Student: The target is a helix-turn-helix transcriptional regulator from Paenibacillus: MNNNDDKGYTGVRIKEARELKRLAQEQVAVLVDTSVRHYQRIEAGQDIPNVILALEICRVLEIDPRDVEEWQDSSKRPRRRRSLE

The starting antibody Fv, numbered sequentially along each chain, is: VH: EVQLQESGPSLVKPSQTLSLTCSVTGDSVTRYVWSWIRKFPGNKLEYMGYINIFGDTGYHPSLKSRISITRDTSKNQYYLQLNSVTTEDTATYYCASESGGVWGAGTTVTVSS VL: DIVLTQSPATLSVTPGDSVSLSCRASQSIGRSLHWYQQKSHESPRLLIKYASILVSGIPSRFSGSGSGTDFTLSINSVETEDFGMYFCQQFTSSSTTFGGGTKLEIK

This is the structural model for those sequences.
């Protein structure tokens, strides 16, 4: 590994980015047009947002979606597209 | 691109109020969280406070009784007011985005009789 | 209140040396830490955000690591333009503070 301490890519947690923006969870939920409860579950890593909501969260928090630590765990998402007819 | 420029007096007498303006160009003052930071002689930085996109403010506890940060959307500016200054308020004052990515050039304010 | 202790206060090196600058927080701050450079007569320049994310346009010789209480800024093969002050900043919901700085100077 080129960066053994860091594995090359370390992310940002959504909560850290929100705190830097000086926003309450309720305020982010308003800005991205979702419920406070749904936003709280996303920030806790319990829900994965759809791509539109994910991009809106990242726009509001000024972070790259590829850096979001809560979304880098592929065990919570399909690894391969399923075959469809 | 977003640019910031501080303006205001370079000399203020003790007990007076220090008032500084940050002029924002390249985007709306309501789009980002803005802060005031000062650097004392001796290269020590102090975060003074912020104003967020909703207009909410937060201040350093040691300054809370005498600091105010406000904004004017029609002029695309935000402001620092620091009441009852002493010589210990002599510093270079910066306006900056809270993300830390954009800083003004800084303005040096001396508090002296 | 969260105190950031930067060490060493001054680091004297020759161009080409690799160096590490330390920032230690008095309590855990996760990865809520930025690193800045400030050269003489200039405004601070953001180098690293969230402890380890290199800012676009900053040379790849800069890197950051750490989480919780112990953080490191590394400069691989220092160049003459790198001399100046380096500050860490924490931004938890309870406070925002800067470290005391490390001066990187030519030996």
């Amino acid at each position: 590994m080129n960066n053994n301490d860091d594995k090359g890519y370390t992310g940002v947690r959504i909560k850290e980015a929100r705190e830097l923006k000086r926003l309450a969870q309720e305020q982010v939920a308003v800005l991205v047009d979702t419920s406070v409860r749904h936003y709280q579950r996303i920030e806790a890593g319990q829900d994965i947002p759809n791509v539109i909501l994910a991009l809106e969260i990242c726009r509001v928090l000024e972070i790259d979606p590829r850096d979001v630590e809560e979304w880098q765990d592929s065990s919570k998402r399909p690894r391969r597209r399923r075959s469809l007819e | 691109e977003v640019q910031l420029q501080e303006s205001g007096p370079s000399l203020v007498k003790p007990s007076q109020t220090l008032s500084l303006t940050c002029s924002v160009t390249g985007d709306s003052v309501t789009r980002y969280v803005w802060s005031w930071i000062r650097k004392f002689p001796g290269n020590k930085l102090e975060y003074m406070g912020y104003i967020n996109i909703f207009g909410d403010t937060g201040y350093h506890p040691s300054l809370k009784s005498r600091i105010s940060i406000t904004r004017d959307t029609s002029k695309n500016q935000y402001y620092l007011q620091l009441n009852s200054v002493t010589t210990e308020d002599t510093a270079t004052y910066y306006c900056a985005s809270e993300s830390g990515g954009v800083w003004g050039a800084g303005t040096t304010v001396t508090v002296s009789s | 209140d969260i105190v950031l202790t930067q060490s060493p206060a001054t680091l004297s090196v020759t161009p080409g040396d690799s160096v590490s600058l330390s920032c230690r927080a008095s309590q855990s701050i996760g990865r809520s830490l930025h690193w800045y450079q400030q050269k003489s007569h200039e405004s601070p320049r953001l180098l690293i955000k969230y402890a380890s994310i290199l800012v676009s346009g900053i040379p790849s010789r800069f890197s950051g690591s750490g989480s919780g209480t112990d953080f490191t800024l590394s400069i691989n093969s220092v160049e003459t333009e790198d001399f100046g002050m380096y500050f860490c900043q924490q931004f938890t919901s309870s406070s925002t503070t800067f470290g005391g700085g490390t001066k990187l100077e030519i030996k």

Tutor: However plausible they seem, all the structures and binding effects here are computed predictions, not measurements.

Student: The first trial makes heavy-chain V to A at position 33, F to G at 54 and S to Y at 99. Does that hurt or help binding?

Tutor: It hurts predicted binding greatly. Heavy-chain V33 originally rests against target K21 and R22, and heavy-chain F54 covers target L23, Q27 and L31. Shrinking both plausibly removes useful packing, while tyrosine may crowd target L20. The variant cannot be placed reliably, so its contacts are unknown.

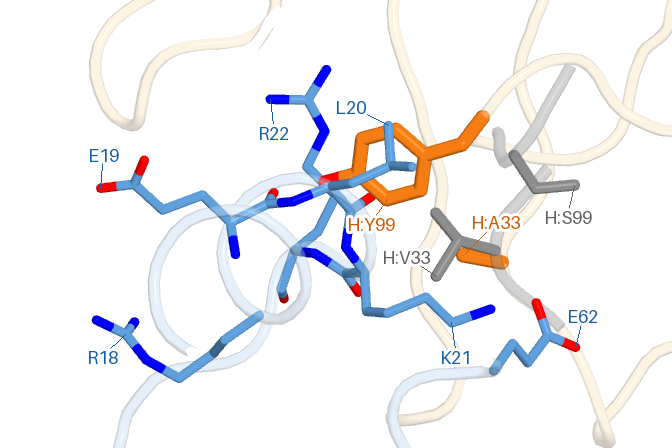
Heavy-chain S to Y at 99 and V to A at 33, overlaid on the earlier pose, with old side chains gray, new ones orange and target residues, including L20, K21 and R22, blue. Here and below, any dashes link polar atoms that lie close in one sampled model; the description keeps to bonds found in a majority of the models.

Student: With heavy-chain E to T at position 98 and light-chain T to H at 92, does the variant retain less affinity than the start?

Tutor: No, it is predicted to hold more, and both mutations carry forward. Threonine keeps the glutamate's contact with target L20 but gives up its salt bridge to target R22. The histidine only grazes target E19. These contacts don't explain the gain, though that salt bridge appears dispensable.

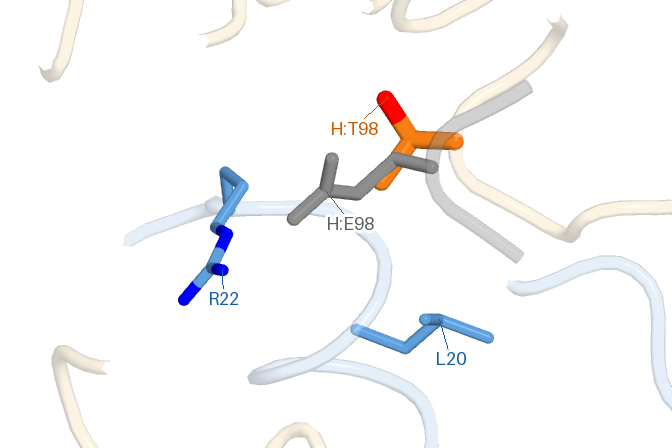
Heavy-chain E to T at 98, beside target L20 and R22.

Student: Do heavy-chain Y to L at position 50 and light-chain Y to F at 50 and F to Y at 91 make a weaker binder?

Tutor: Yes, a far weaker one in the prediction. All three positions keep their packing partners, although light-chain R31 loses a hydrogen bond to the target's G11 backbone. Removing one hydroxyl, adding another beside the nonpolar target L20, or losing the ring against target R22 could each matter.

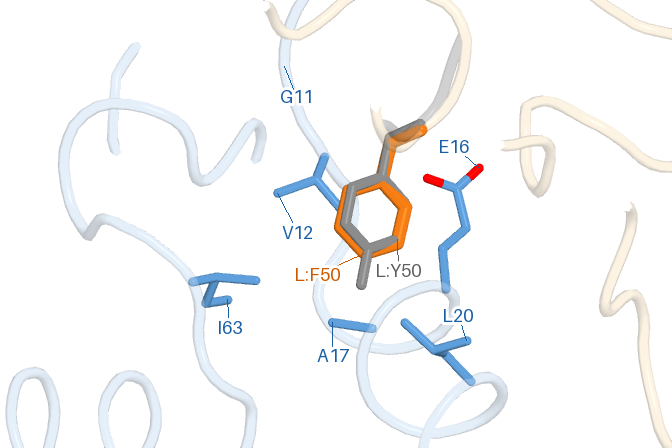
Light-chain Y to F at 50, among target V12, E16, A17 and I63.

Student: Which describes light-chain F to L at position 91 with T to W at 96: stronger than the best design so far, or weaker?

Tutor: Much weaker, as modelled. Leucine scarcely reaches target L20, where phenylalanine sits snugly. Tryptophan lies against target L20 and R22 but sacrifices threonine's hydrogen bond to that arginine, suggesting that bulk is a poor substitute for a polar partner.

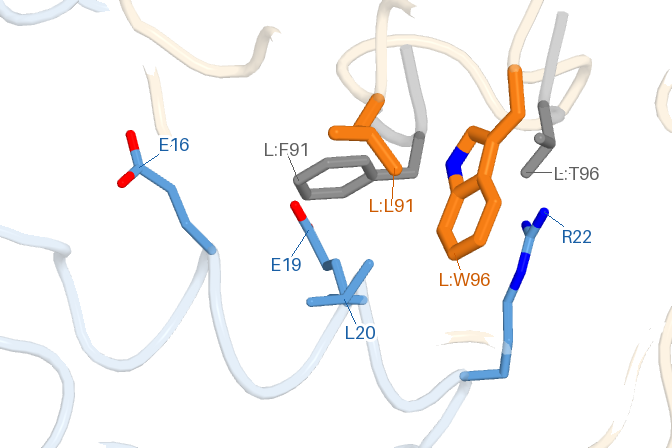
Light-chain T to W at 96 and F to L at 91, near target L20 and R22.

Student: Is binding impaired by heavy-chain Y to G at position 32 and Y to F at 50, plus light-chain Y to R at 50?

Tutor: Yes, predicted binding is severely impaired. Light-chain Y50 spreads across target V12, E16, A17 and I63, a largely nonpolar patch where arginine keeps only V12. Glycine loses the contact with target E62, while phenylalanine still meets target R22. Either lost surface could contribute.

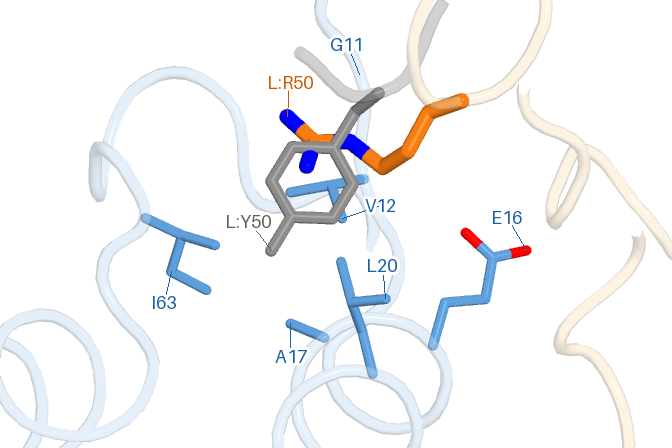
Light-chain Y to R at 50, with target V12, E16, A17 and I63.

Student: Would light-chain S to N at position 32 and S to A at 95 damage the interface?

Tutor: Yes, binding is expected to suffer. Asparagine skims target E16 as serine does, and alanine drops a faint contact with target R22. The cost may be indirect: despite new heavy-chain contacts, neighboring light-chain R31 loses hydrogen bonds to target G11 and E16.

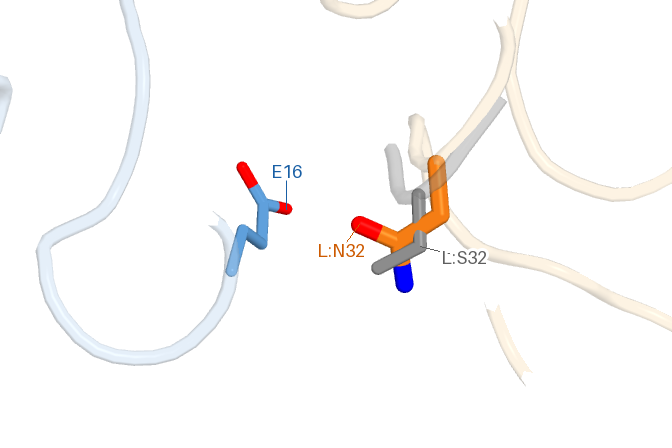
Light-chain S to N at 32, beside target E16.

Student: Say whether heavy-chain F to L at position 54, with light-chain R to F at 31 and S to R at 94, hurts or helps.

Tutor: It hurts computed binding badly. Light-chain F31 finds new packing but cannot reproduce arginine's salt bridge to target E69 or its hydrogen bonds to the target backbone at Y9 and G11. The smaller leucine no longer reaches target L31, and light-chain R94 finds no lasting partner.

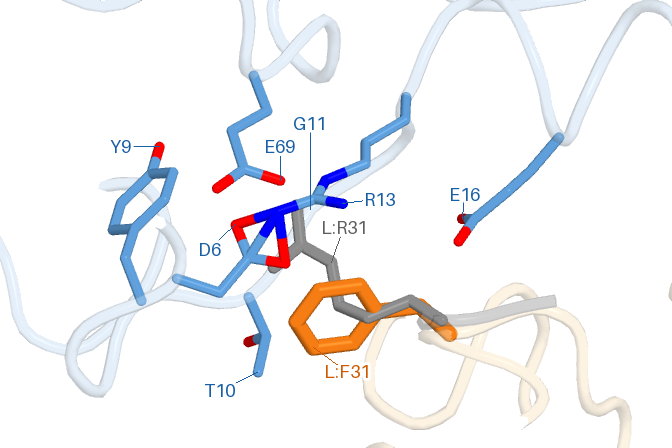
Light-chain R to F at 31, near target Y9, G11, E16 and E69.

Student: Is less affinity retained with heavy-chain S to T at position 99 and G to K at 101, plus light-chain S to R at 93?

Tutor: No, predicted affinity rises, making this the best design so far. Threonine's extra methyl group seems to turn glancing contacts with target L20 and E62 into real packing, and lysine brings positive charge near that glutamate. Heavy-chain T98 gains a hydrogen bond to the target's L20 backbone, while light-chain R93 keeps a backbone bond to target E19. No single mutation can take the credit.

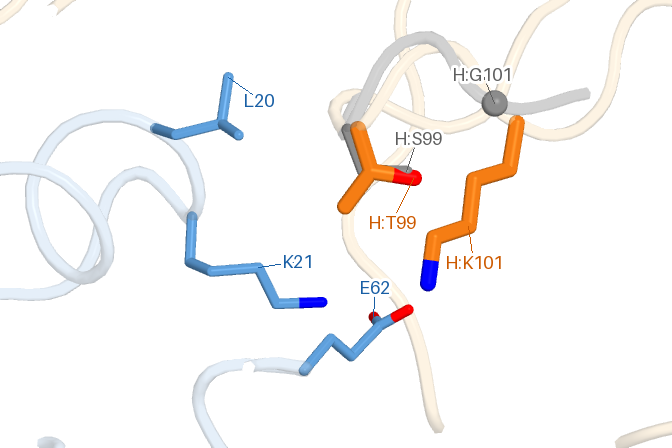
Heavy-chain S to T at 99 and G to K at 101, with target L20, K21 and E62.

Student: I wonder whether heavy-chain V to I at position 33, with light-chain Y to D at 50 and S to I at 95, makes a weaker binder.

Tutor: Yes, far weaker by prediction, with no dependable structure to inspect. Aspartate removes the ring lying on target V12, E16 and A17 and could repel that glutamate. The isoleucines also add bulk at positions near target R22, so the cause stays uncertain.

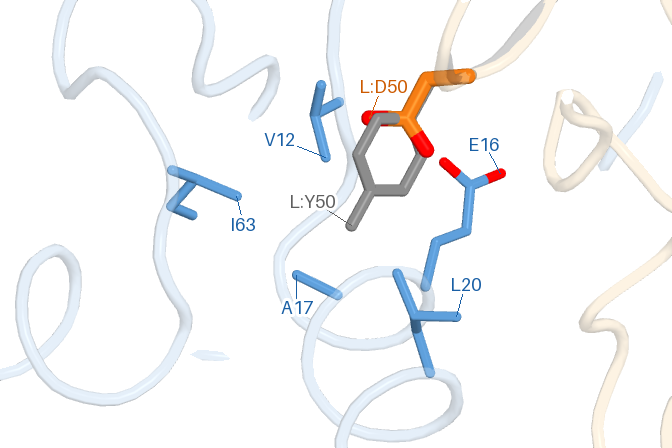
Light-chain Y to D at 50, overlaid on the earlier pose near target V12, E16 and A17.

Student: Is the variant with heavy-chain D to T at position 56 and light-chain F to V at 91 stronger or weaker?

Tutor: It is modelled as much weaker. Threonine loses aspartate's hydrogen bond to the amide of target Q27. Valine still touches target L20, but offers less surface than a ring. Heavy-chain T98 also loses its bond to that leucine's backbone.

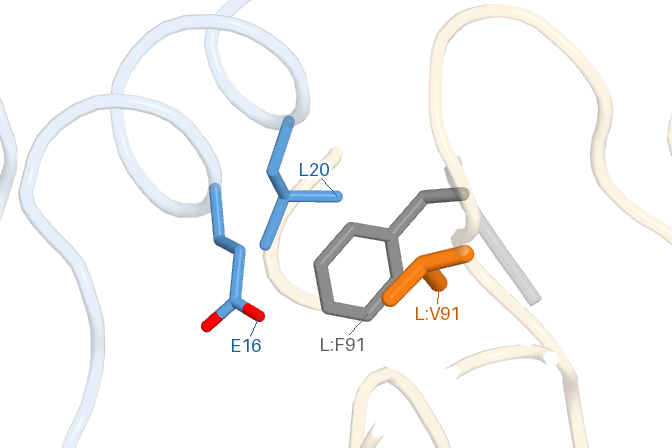
Light-chain F to V at 91, beside target E16 and L20.

Student: Is binding impaired by heavy-chain V to P at position 33 and light-chain T to D at 96?

Tutor: Not at all; predicted binding is enhanced, and both mutations are kept. Aspartate replaces a hydrogen bond to target R22 with a salt bridge. Proline keeps valine's contact with target K21 but leaves target R22, which heavy-chain T98 now touches. The charge pairing is an attractive explanation, though proline may contribute.

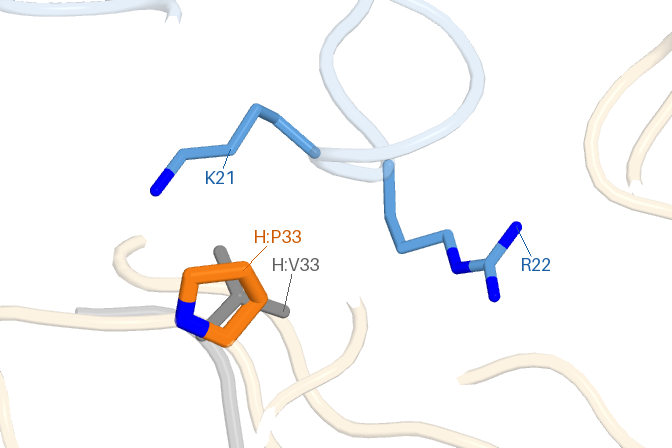
Heavy-chain V to P at 33, next to target K21 and R22.

Student: Can you tell me whether heavy-chain Y to E at position 50, with light-chain H to W at 34 and R to H at 93, damages the interface?

Tutor: Yes, modelled binding suffers heavily. Yet glutamate adds a salt bridge to target R22, tryptophan packs against target L20, and histidine keeps the backbone bond to target E19. Light-chain I53 and S94 lose contacts with target D67 and E19, respectively, which hardly explains so large a drop. Perhaps another acid near light-chain D96 is unwelcome.

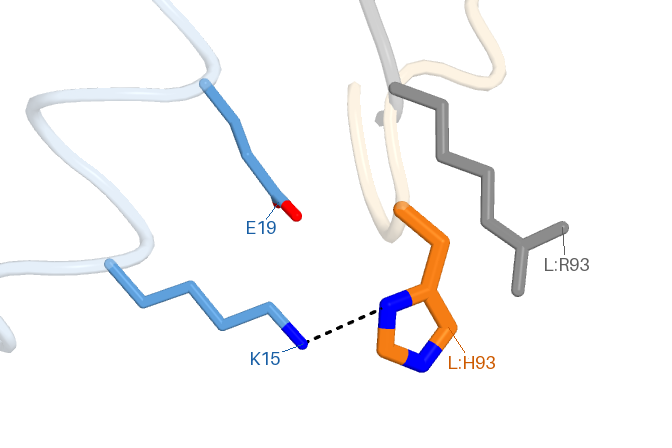
Light-chain R to H at 93, with target K15 and E19.

Student: Do light-chain R to K at position 31 and S to W at 94 hurt or help?

Tutor: Neither; predicted binding is about the same, so they are not adopted. Lysine trades arginine's links to target G11 and E69 for hydrogen bonds to the target's Y9 and T10 backbone. Tryptophan adds packing against target E19, R22 and L23. Gains and losses may cancel.

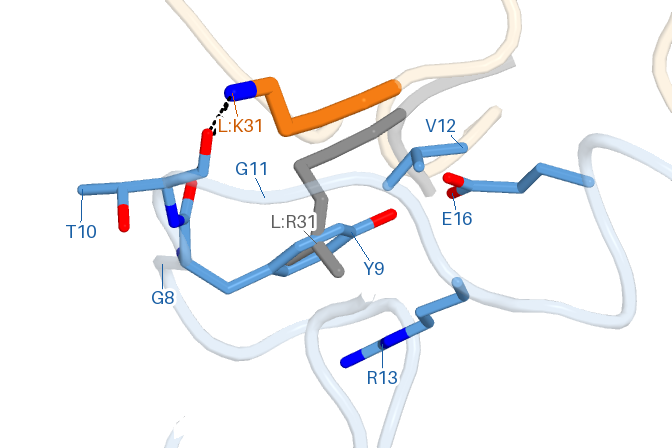
Light-chain R to K at 31, near target Y9, T10, G11 and E16.

Student: Does heavy-chain I to L at position 53, with light-chain S to R at 52 and R to S at 93, leave less affinity than the best design so far?

Tutor: Yes, less is predicted. Leucine, branched differently, largely loses isoleucine's contact with target L31. Light-chain S93 keeps its backbone bond to target E19, but neighboring S94 loses its own link there. The new arginine bonds to the target's Y9 backbone and touches T10, apparently without compensating.

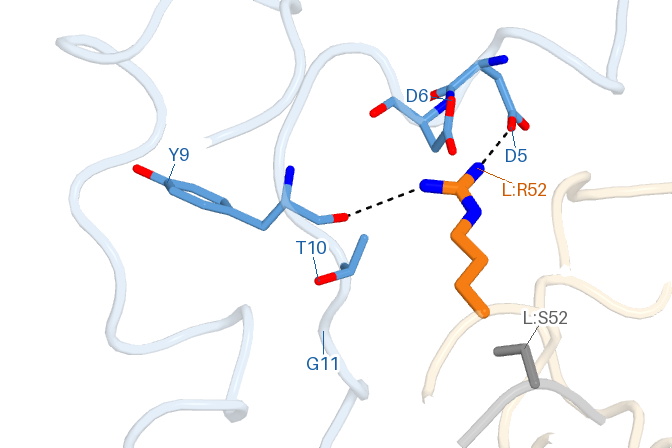
Light-chain S to R at 52, beside target Y9, T10 and G11.

Student: Might light-chain R to S at position 31 and D to N at 96 make this a weaker binder?

Tutor: Yes, a weaker one is expected. Short serine loses the salt bridge to target E69 and the bond to the target's G11 backbone. Asparagine, similar to aspartate in size but neutral, only brushes target R22. That suggests charge matters, without separating the two sites.

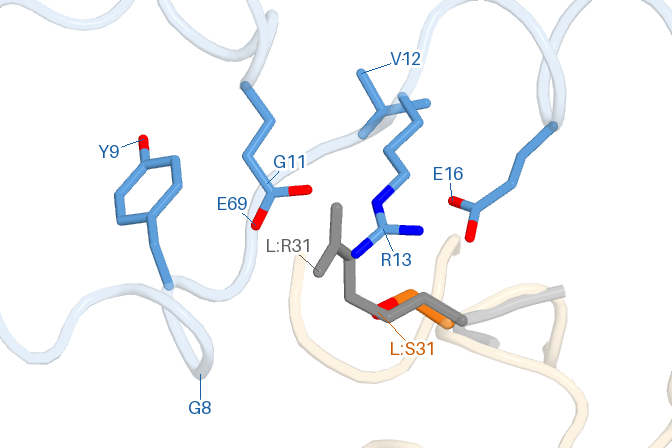
Light-chain R to S at 31, with target G11, E16 and E69.

Student: Which fits heavy-chain F to W at position 54 with T to A at 99: stronger or weaker?

Tutor: Weaker, by prediction. The larger ring keeps target Q27 and reaches V30 but leaves the target leucines L23 and L31. Alanine has little of threonine's contact with target L20. Both positions seem sensitive to fit.

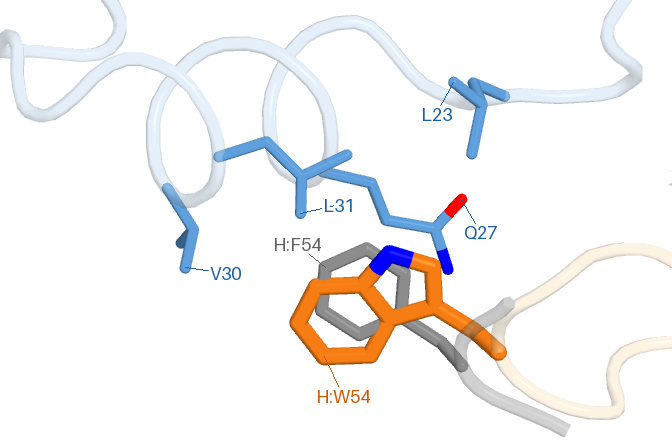
Heavy-chain F to W at 54, among target L23, Q27, V30 and L31.

Student: Is binding impaired by light-chain Y to Q at position 50 and I to T at 53?

Tutor: Yes, computed binding is impaired. Tyrosine spans target V12, E16, A17, L20 and I63, whereas glutamine holds only V12. Threonine exchanges packing against target G11 and D67 for a hydrogen bond to the target's T10 backbone, probably too little to repay the lost surface.

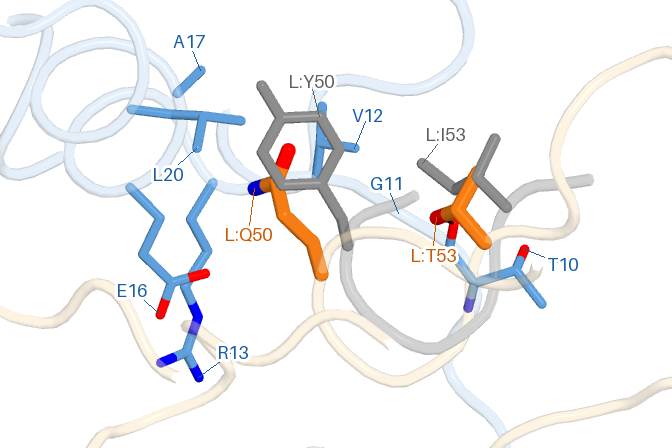
Light-chain Y to Q at 50 and I to T at 53, near target T10, V12, E16 and A17.

Student: Which design is best overall?

Tutor: The one from the eleventh trial, predicted to bind far better than the start, with a confidently modelled interface. It carries heavy-chain P33, T98, T99 and K101, and light-chain H92, R93 and D96: VH: EVQLQESGPSLVKPSQTLSLTCSVTGDSVTRYPWSWIRKFPGNKLEYMGYINIFGDTGYHPSLKSRISITRDTSKNQYYLQLNSVTTEDTATYYCASTTGKVWGAGTTVTVSS VL: DIVLTQSPATLSVTPGDSVSLSCRASQSIGRSLHWYQQKSHESPRLLIKYASILVSGIPSRFSGSGSGTDFTLSINSVETEDFGMYFCQQFHRSSDTFGGGTKLEIK

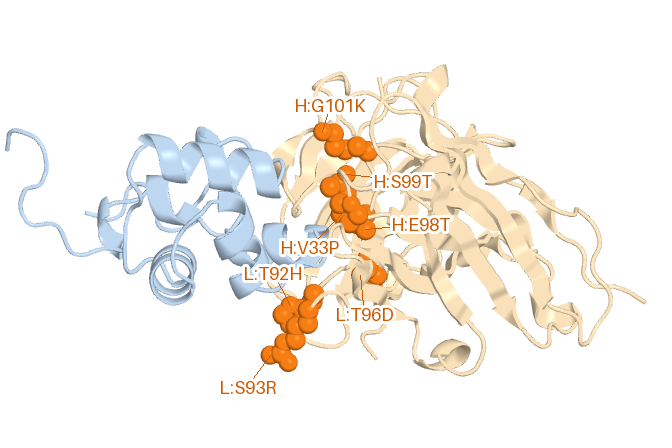
The final complex, with the target pale blue, the binder pale orange and side chains that differ from the start as orange spheres.

Student: What does this target want from a binder?

Tutor: The predictions favor well-fitted aromatic rings: light-chain Y50 across target V12, E16 and A17, light-chain F91 on target L20, heavy-chain Y50 against target R22, and heavy-chain F54 over target L23 and L31. Every trial replacing one fares worse, although always alongside other mutations.

Around those rings, they favor well-placed charges: light-chain D96 for target R22, heavy-chain K101 forming a salt bridge with target E62, and a long basic residue at light-chain 31 for the target's Y9 to G11 backbone. Heavy-chain N52 and D56 supply hydrogen bonds to target Q27, and compact threonines at heavy-chain 98 and 99 fit beside target L20.

They disfavor shrinking or enlarging the rings, neutralizing light-chain 31 and 96 together, and assuming that extra bulk or another salt bridge to target R22 must help.